# Side-chain swaps in a nanobody against a DUF4279 protein

The target was a DUF4279 domain-containing protein from Bacillaceae, possibly one domain of a longer chain.

Target sequence: MIIFFMNQFKSILELNNIEERNMDHTSVMTYFEIKGDNFPIEYVTKLLEINPTNSYIKGEEIITTRKRKIIPIKRRYRTYTSWKLSTNYIETLDANKQAKEIIGSLLSKVNELIAIKRIYECEFVLMQVPIIENGCCSGIWYDQDVINFCSKIEASIEIDLFANPYESDWDLDD

Starting nanobody: QVQLVESGGGLVQVGGSLRLSCVVSGSISNILIMGWYRQAPGKRREMVADIFENGITNYAGSVKGRFTISRDNAKKTSYLQMNNVKPEDTGVYYCRLYSGSTYWGQGTQVTVSS

A model of the two together, with the target as the first chain:
Amino acid sequence: MIIFFMNQFKSILELNNIEERNMDHTSVMTYFEIKGDNFPIEYVTKLLEINPTNSYIKGEEIITTRKRKIIPIKRRYRTYTSWKLSTNYIETLDANKQAKEIIGSLLSKVNELIAIKRIYECEFVLMQVPIIENGCCSGIWYDQDVINFCSKIEASIEIDLFANPYESDWDLDD
Amino acid sequence: QVQLVESGGGLVQVGGSLRLSCVVSGSISNILIMGWYRQAPGKRREMVADIFENGITNYAGSVKGRFTISRDNAKKTSYLQMNNVKPEDTGVYYCRLYSGSTYWGQGTQVTVSS
Repeated sequence: MIIFFMNQFKSILELNNIEERNMDHTSVMTYFEIKGDNFPIEYVTKLLEINPTNSYIKGEEIITTRKRKIIPIKRRYRTYTSWKLSTNYIETLDANKQAKEIIGSLLSKVNELIAIKRIYECEFVLMQVPIIENGCCSGIWYDQDVINFCSKIEASIEIDLFANPYESDWDLDD
Repeated sequence: QVQLVESGGGLVQVGGSLRLSCVVSGSISNILIMGWYRQAPGKRREMVADIFENGITNYAGSVKGRFTISRDNAKKTSYLQMNNVKPEDTGVYYCRLYSGSTYWGQGTQVTVSS
């Protein structure tokens, strides 16, 4: 089951490096991130028993694959070390359900997460990236399971919101 | 009161071996991670090895394959077996643990001589 889940997350990361998908309906991608200056990604992976969907080390060069640049691309480097567990972009109005899916695999690892945070001085983030189409949004809310878990591991909850233009007659002036 | 007492430090020849011990005393439970750190003069303290309560280990690249960390949970003790030591291994070795809070030992000197 973990291998299947990781393959899905790898696909999401590849899409994040490519032009945004053209979806007609609101979609949400969610990830949990461990970030810090210098923590051992392999050790964290072993302790959590979860392979990350994406990870990188502070100082790694960010590789650009664009082929048609007229001006040379500036070399860019990661400013922190990152371990991420992410979903696909899913057409949904229920962002809380996605948050619970990510958290579900972490629920049994509170002690490990807190120890990692204290020993390696890491920060934890539960990130949601909604792409809102045609103003179609049911609001973003979190139930007590999500709130309590994030509080237990001292994670922040963050939203990186995108809203595409309205395209229908219901966008008419009021 | 929680105390960490390191022992086993000293002088060792290049290529030799040394075993460090860290005994934890006092009222403490649920020791999740025990570890060893070291500091050479003029350098930052660096991680050498960590061991989680279930035995999963982590090593700095500079010591992987030469050092082995282990722990005895019943005795609240961690060990660092240092084999094939190099001059770069010289420094003060500190025991560290995490059990809701972080605790450090006073350090033990290891000096590698040729």

The site was largely helical, comprising the target's Tyr43, Lys46 and Leu47, a stretch from Asn111 to Tyr120, and the loop residue Pro40. Numbering is sequential along each chain and follows no antibody scheme. All structures and binding outcomes here were computed, and none came from an assay. Each step was compared with the reference, the best design up to that point.

## Asn58→Asp

After Asn58→Asp, the binder was predicted to bind far more loosely. Asn58, in CDR2, had rested against the target's Pro40 and Tyr43, whereas the variant could not be placed reliably. A charge may have been costly beside these rings.

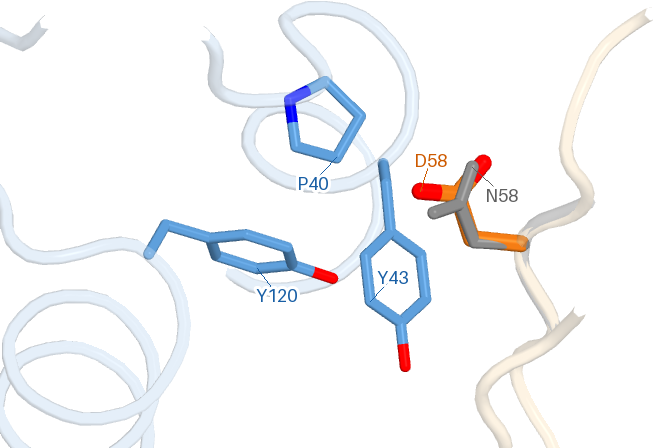
Asn58→Asp overlaid on the earlier pose near target Pro40, Tyr43 and Tyr120, with the old side chain gray, the new orange and target residues blue. Throughout, dashed lines are the polar contacts of just the one model drawn; the description keeps to bonds found in a majority of the models.

## Asp50→His + Arg96→Ser

Swapping in Asp50→His + Arg96→Ser left a much weaker predicted binder. Asp50 in CDR2 had hydrogen-bonded to the target's Tyr120, and Arg96 in CDR3 had lain against its Ile119. No dependable pose emerged, and the two swaps' effects could not be separated.

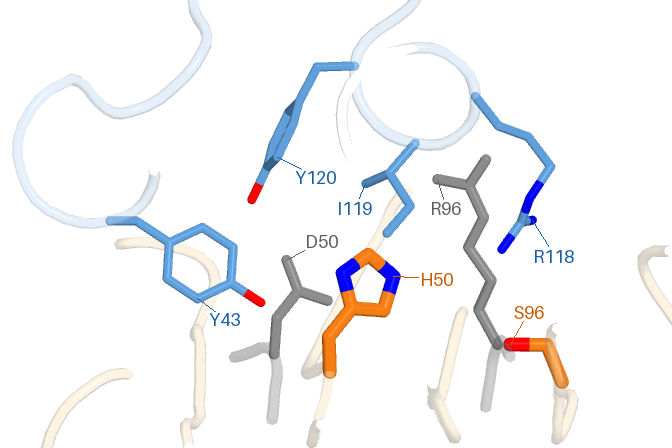
Asp50→His + Arg96→Ser with target Tyr43, Arg118, Ile119 and Tyr120.

## Asn58→Gln

With Asn58→Gln, predicted affinity fell steeply. Glutamine retained the amide but lengthened the side chain facing the target's Pro40 and Tyr43, and the pose became uncertain. Charge alone therefore could not explain this position's sensitivity.

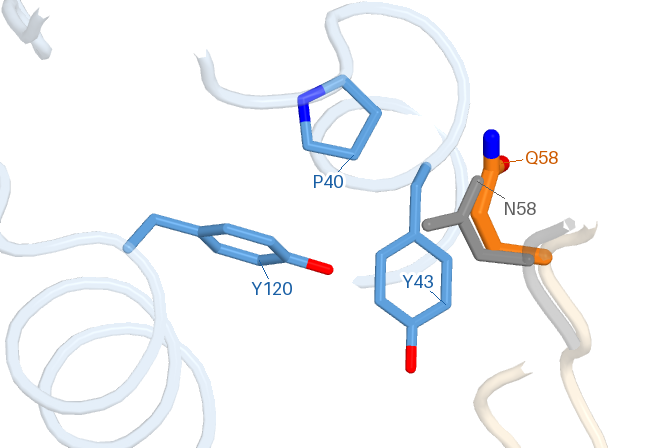
Asn58→Gln with target Pro40, Tyr43 and Tyr120.

## Ile33→Tyr

After Ile33→Tyr, the binder was predicted to bind more tightly, and this design became the reference. In CDR1, isoleucine had touched the target's Ala115 and Ile119; tyrosine kept only Ile119. The binder's Phe52 also reached Ile119, while its Tyr98 lost the target's Ile114. Gathering rings around the nonpolar Ile119 may have outweighed these losses.

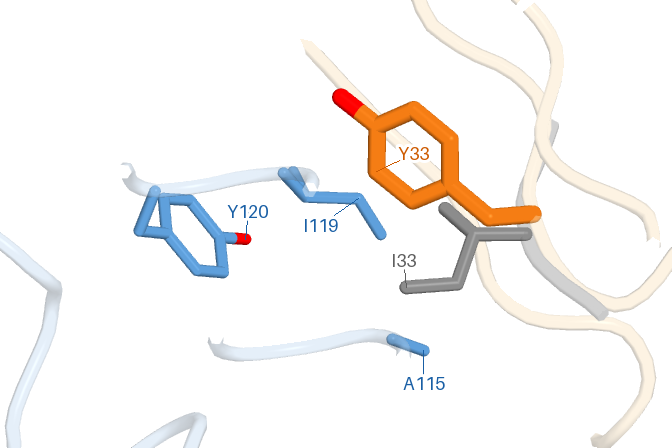
Ile33→Tyr with target Ala115, Ile119 and Tyr120.

## Phe52→Met

Swapping in Phe52→Met gave a weaker predicted binder. The CDR2 ring had contacted the target's Tyr43, Leu47 and Ile119, whereas methionine met Pro40, Tyr43 and Tyr120 in an altered pose. A flexible chain perhaps bridged the site's nonpolar patches less well than a flat ring.

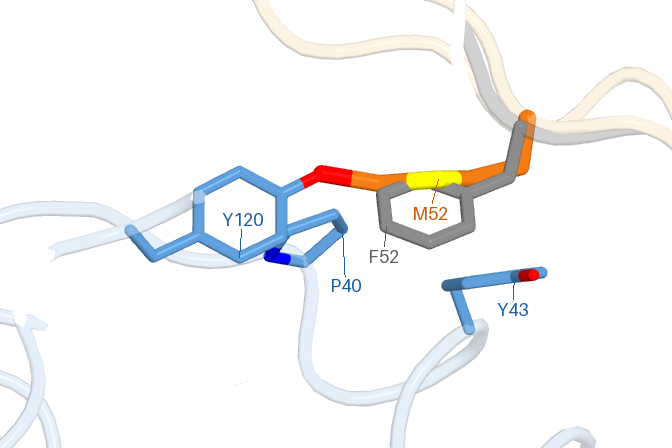
Phe52→Met near target Pro40, Tyr43 and Tyr120, with the old binder overlaid on the new pose.

## Arg96→Tyr

Arg96→Tyr sharply lowered predicted affinity. In the reference, arginine lay against the target's Ile119 and hydrogen-bonded to the backbone of its Arg118 and Ile119. Tyrosine, which yielded no reliable pose, presumably could not reproduce that bonding.

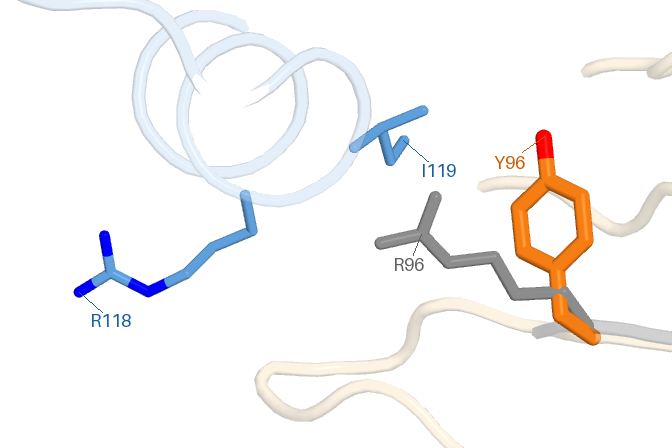
Arg96→Tyr overlaid on the earlier pose near target Arg118 and Ile119.

## Tyr98→Trp

After Tyr98→Trp, tighter binding was predicted, and the swap joined Tyr33 in the reference. The larger CDR3 ring kept the target's Ala115 and Arg118 and exchanged Ile119 for Ile114, plausibly covering the helix better. The binder's Leu32 gained contact with target Asn111, and its Ile56 with target Leu47. Meanwhile, target Ile119 lost its contact with Phe52 and its backbone hydrogen bond from Arg96.

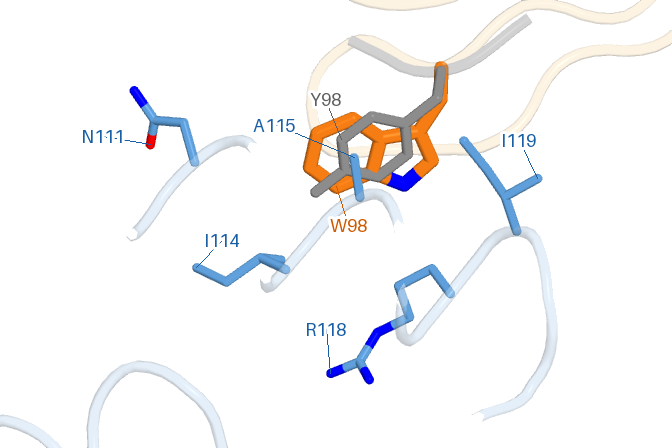
Tyr98→Trp with target Asn111, Ile114, Ala115, Arg118 and Ile119.

## Tyr33→Thr

Swapping in Tyr33→Thr produced a far weaker predicted binder, with no trustworthy pose. Tyrosine had leaned on the target's Ile119, and the short, branched threonine may have been a poor substitute there.

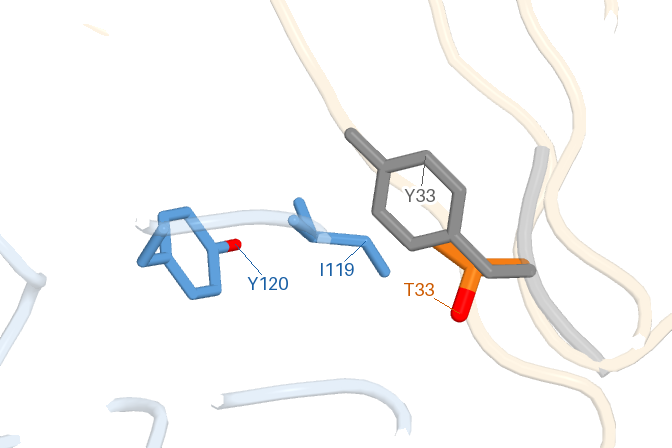
Tyr33→Thr overlaid on the earlier pose near target Ile119 and Tyr120.

## Arg96→Trp

With Arg96→Trp, computed affinity dropped heavily. Arginine's contact with the target's Ile119 gave way to an unresolved pose. As with tyrosine, a rigid ring seemed unable to replace the long, charged side chain.

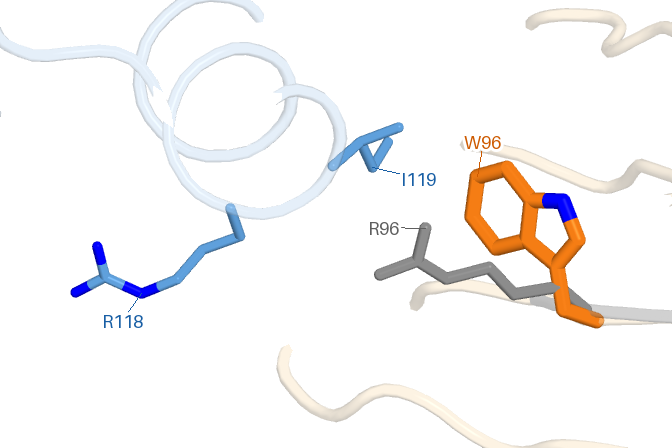
Arg96→Trp overlaid on the earlier pose near target Arg118 and Ile119.

## Ile51→Tyr

After Ile51→Tyr, the binder was expected to bind more loosely. Both residues at this CDR2 position only grazed the target's Tyr43, so the contacts did not explain the decline.

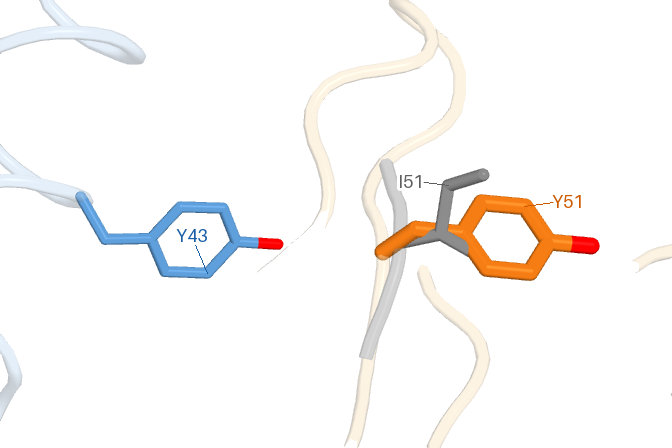
Ile51→Tyr with target Tyr43.

## Tyr33→Phe + Thr57→Tyr

Swapping in Tyr33→Phe + Thr57→Tyr left a much poorer predicted binder. Phenylalanine still met the target's Ile119, and CDR2 position 57 remained at the fringe of its Tyr43. The contacts neither accounted for the loss nor singled out either swap.

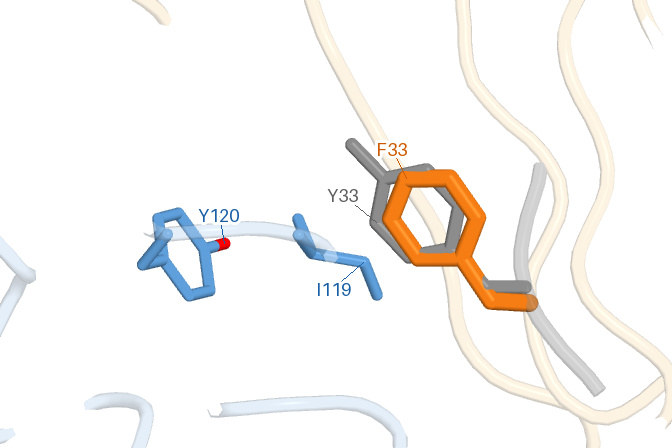
Tyr33→Phe, one of the paired swaps, with target Ile119 and Tyr120.

## Asn58→Trp + Trp98→Glu

With Asn58→Trp + Trp98→Glu, predicted affinity fell. Trp58 preserved contact with the target's Pro40 and Tyr43. Glu98 formed a salt bridge with target Arg118 and touched Ile119, but gave up Ile114 and Ala115. The binder's Met47 and Phe52 also reached Ile119, and Met47 met target Tyr120. The ion pair may not have repaid the lost nonpolar cover, although neither swap was isolated.

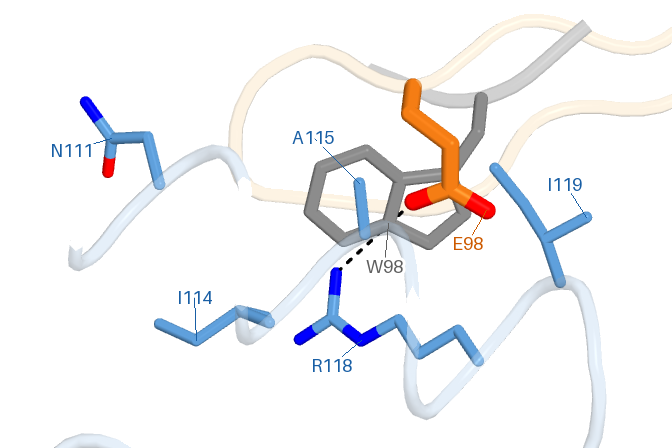
Trp98→Glu, one of the paired swaps, with target Asn111, Ile114, Ala115, Arg118 and Ile119.

## Tyr33→Phe + Ile51→Trp

After Tyr33→Phe + Ile51→Trp, looser binding was expected. Phe33 kept the target's Ile119, and Trp51, like isoleucine, scarcely reached its Tyr43. Either the missing hydroxyl or the added bulk could have mattered; the contacts offered no explanation.

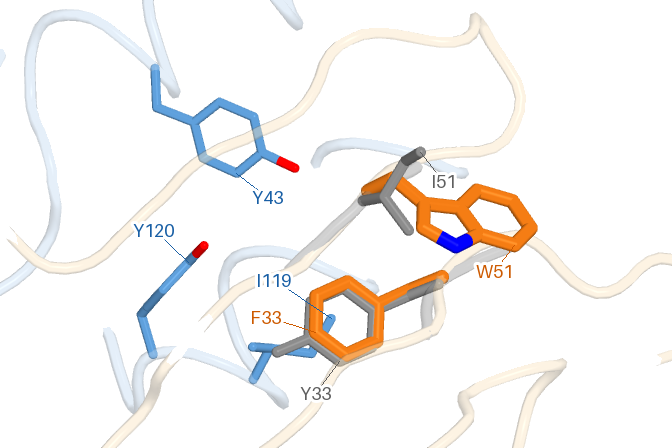
Tyr33→Phe + Ile51→Trp with target Tyr43, Ile119 and Tyr120.

## Arg96→Lys

Swapping in Arg96→Lys weakened predicted binding. Lysine conserved the charge but only brushed the target's Ile119, against which arginine had packed. Arginine's reach and flat guanidinium group thus appeared to matter beyond charge alone.

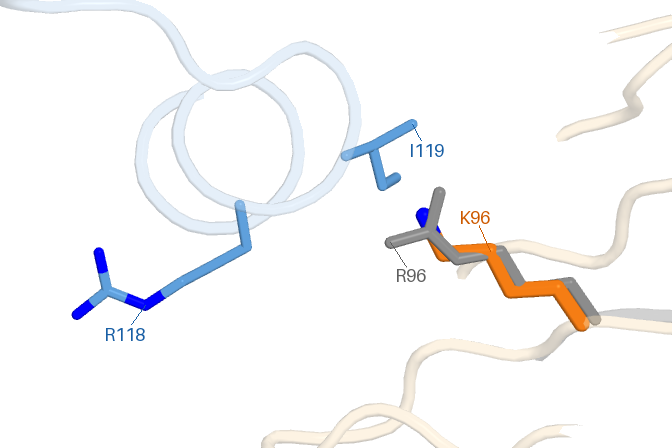
Arg96→Lys with target Arg118 and Ile119.

## Ile56→Leu + Thr57→Gly

With Ile56→Leu + Thr57→Gly, predicted affinity rose, and both CDR2 swaps entered the reference. Leu56 retained a backbone hydrogen bond to the target's Tyr43 and contact with Lys46, but no longer packed against Tyr43 or Leu47. Position 57 stayed peripheral.

The binder's Phe52 gained a backbone hydrogen bond to Tyr43, and both Phe52 and Asp50 settled against target Tyr120, while Asp50 lost its hydrogen bond and packing with Tyr43. Removing two β-branched residues may have let the loop reseat, but neither swap could be credited alone.

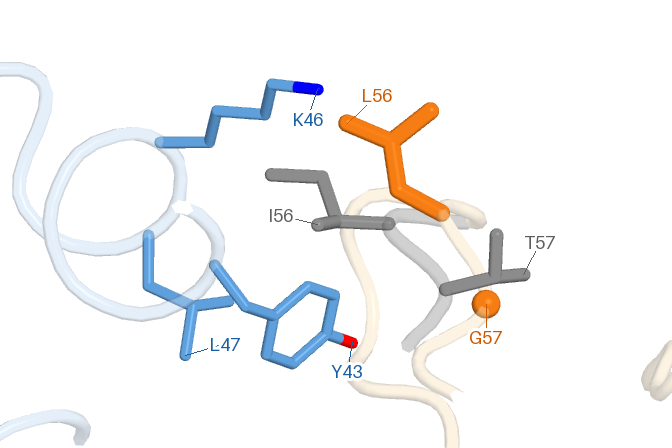
Ile56→Leu + Thr57→Gly with target Tyr43, Lys46 and Leu47.

## Tyr33→Thr

After Tyr33→Thr in this reference, the binder was predicted to bind more loosely. Threonine kept the target's Ile119 and added Ala115. However, the binder's Phe52 left target Tyr43 for Asn111 and Glu112, and its Asp50 lost packing with target Tyr120. Although Leu56 regained Tyr43, the rearrangement of CDR2 may have caused the decline.

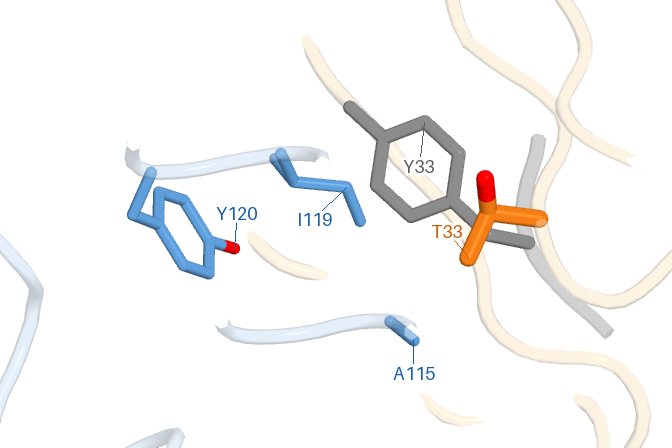
Tyr33→Thr with target Ala115, Ile119 and Tyr120.

## Tyr33→Asn

Swapping in Tyr33→Asn left an about equally good predicted binder, and the reference kept tyrosine. Asparagine maintained contact with the target's Ile119, which the binder's Trp98 now also reached, while binder Met47 met target Tyr120. These additions perhaps offset the smaller side chain, so a ring did not appear essential.

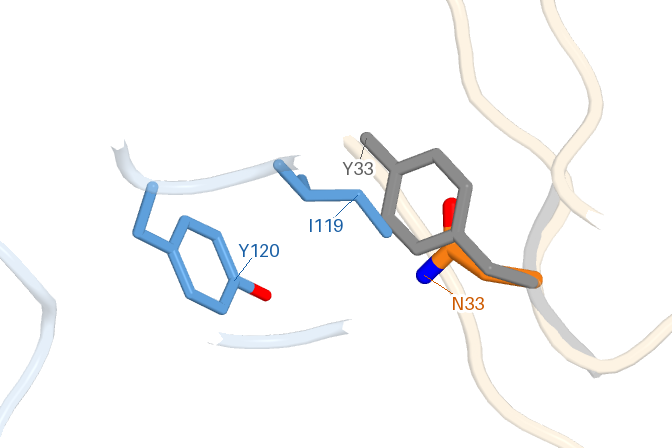
Tyr33→Asn with target Ile119 and Tyr120.

## Ile51→Asn

With Ile51→Asn, computed affinity declined. Position 51 still made only marginal contact with the target's Tyr43, but the binder's Asp50 and Phe52 both lost their packing against target Tyr120. Isoleucine may have supported these neighbours from within the nanobody.

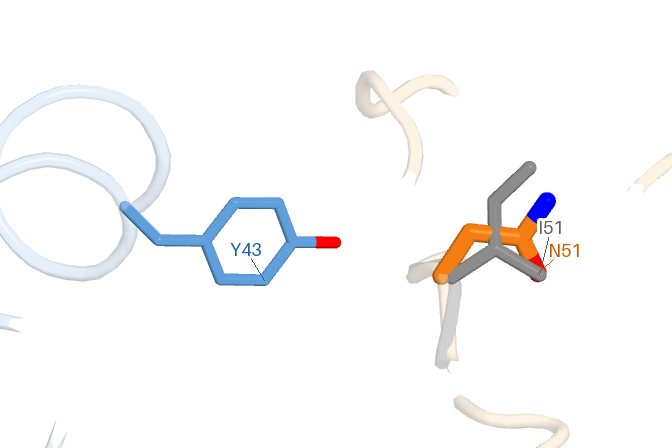
Ile51→Asn with target Tyr43.

## The final design

The best design carried Ile33→Tyr + Ile56→Leu + Thr57→Gly + Tyr98→Trp. It was predicted to bind far better than the starting nanobody, and its interface was modelled with confidence.

Final sequence: QVQLVESGGGLVQVGGSLRLSCVVSGSISNILYMGWYRQAPGKRREMVADIFENGLGNYAGSVKGRFTISRDNAKKTSYLQMNNVKPEDTGVYYCRLWSGSTYWGQGTQVTVSS

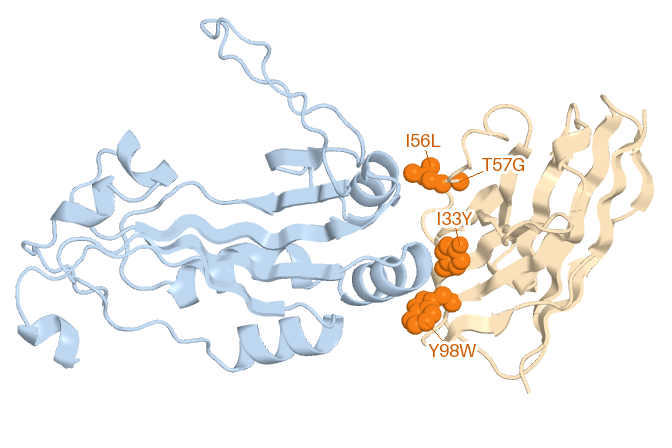
The final complex, with the target pale blue, the binder pale orange and side chains that differ from the start as orange spheres.

## What the target wanted from a binder

Along the target's Ile114 to Ile119, the predictions favored broad nonpolar cover from tryptophan at binder position 98, with arginine at 96 beside Ile119. Position 33 accepted tyrosine or asparagine, both with polar tips, and these fared better than threonine. The binder's Leu32 contacted target Asn111 but was never varied.

Around the target's Tyr43 and Tyr120, the predictions favored phenylalanine at binder position 52, asparagine at 58, and Leu56 paired with Gly57. The binder's Asp50 hydrogen-bonded to Tyr120, although its contribution was never isolated.

They disfavored replacing the binder's Arg96, even with lysine, or its Ile51, despite that residue's slight contact. Methionine at 52 and aspartate or glutamine at 58 also fared poorly. Phenylalanine at 33 and glutamate at 98 appeared only in paired swaps with weaker predicted binding, so the case against them remained less certain.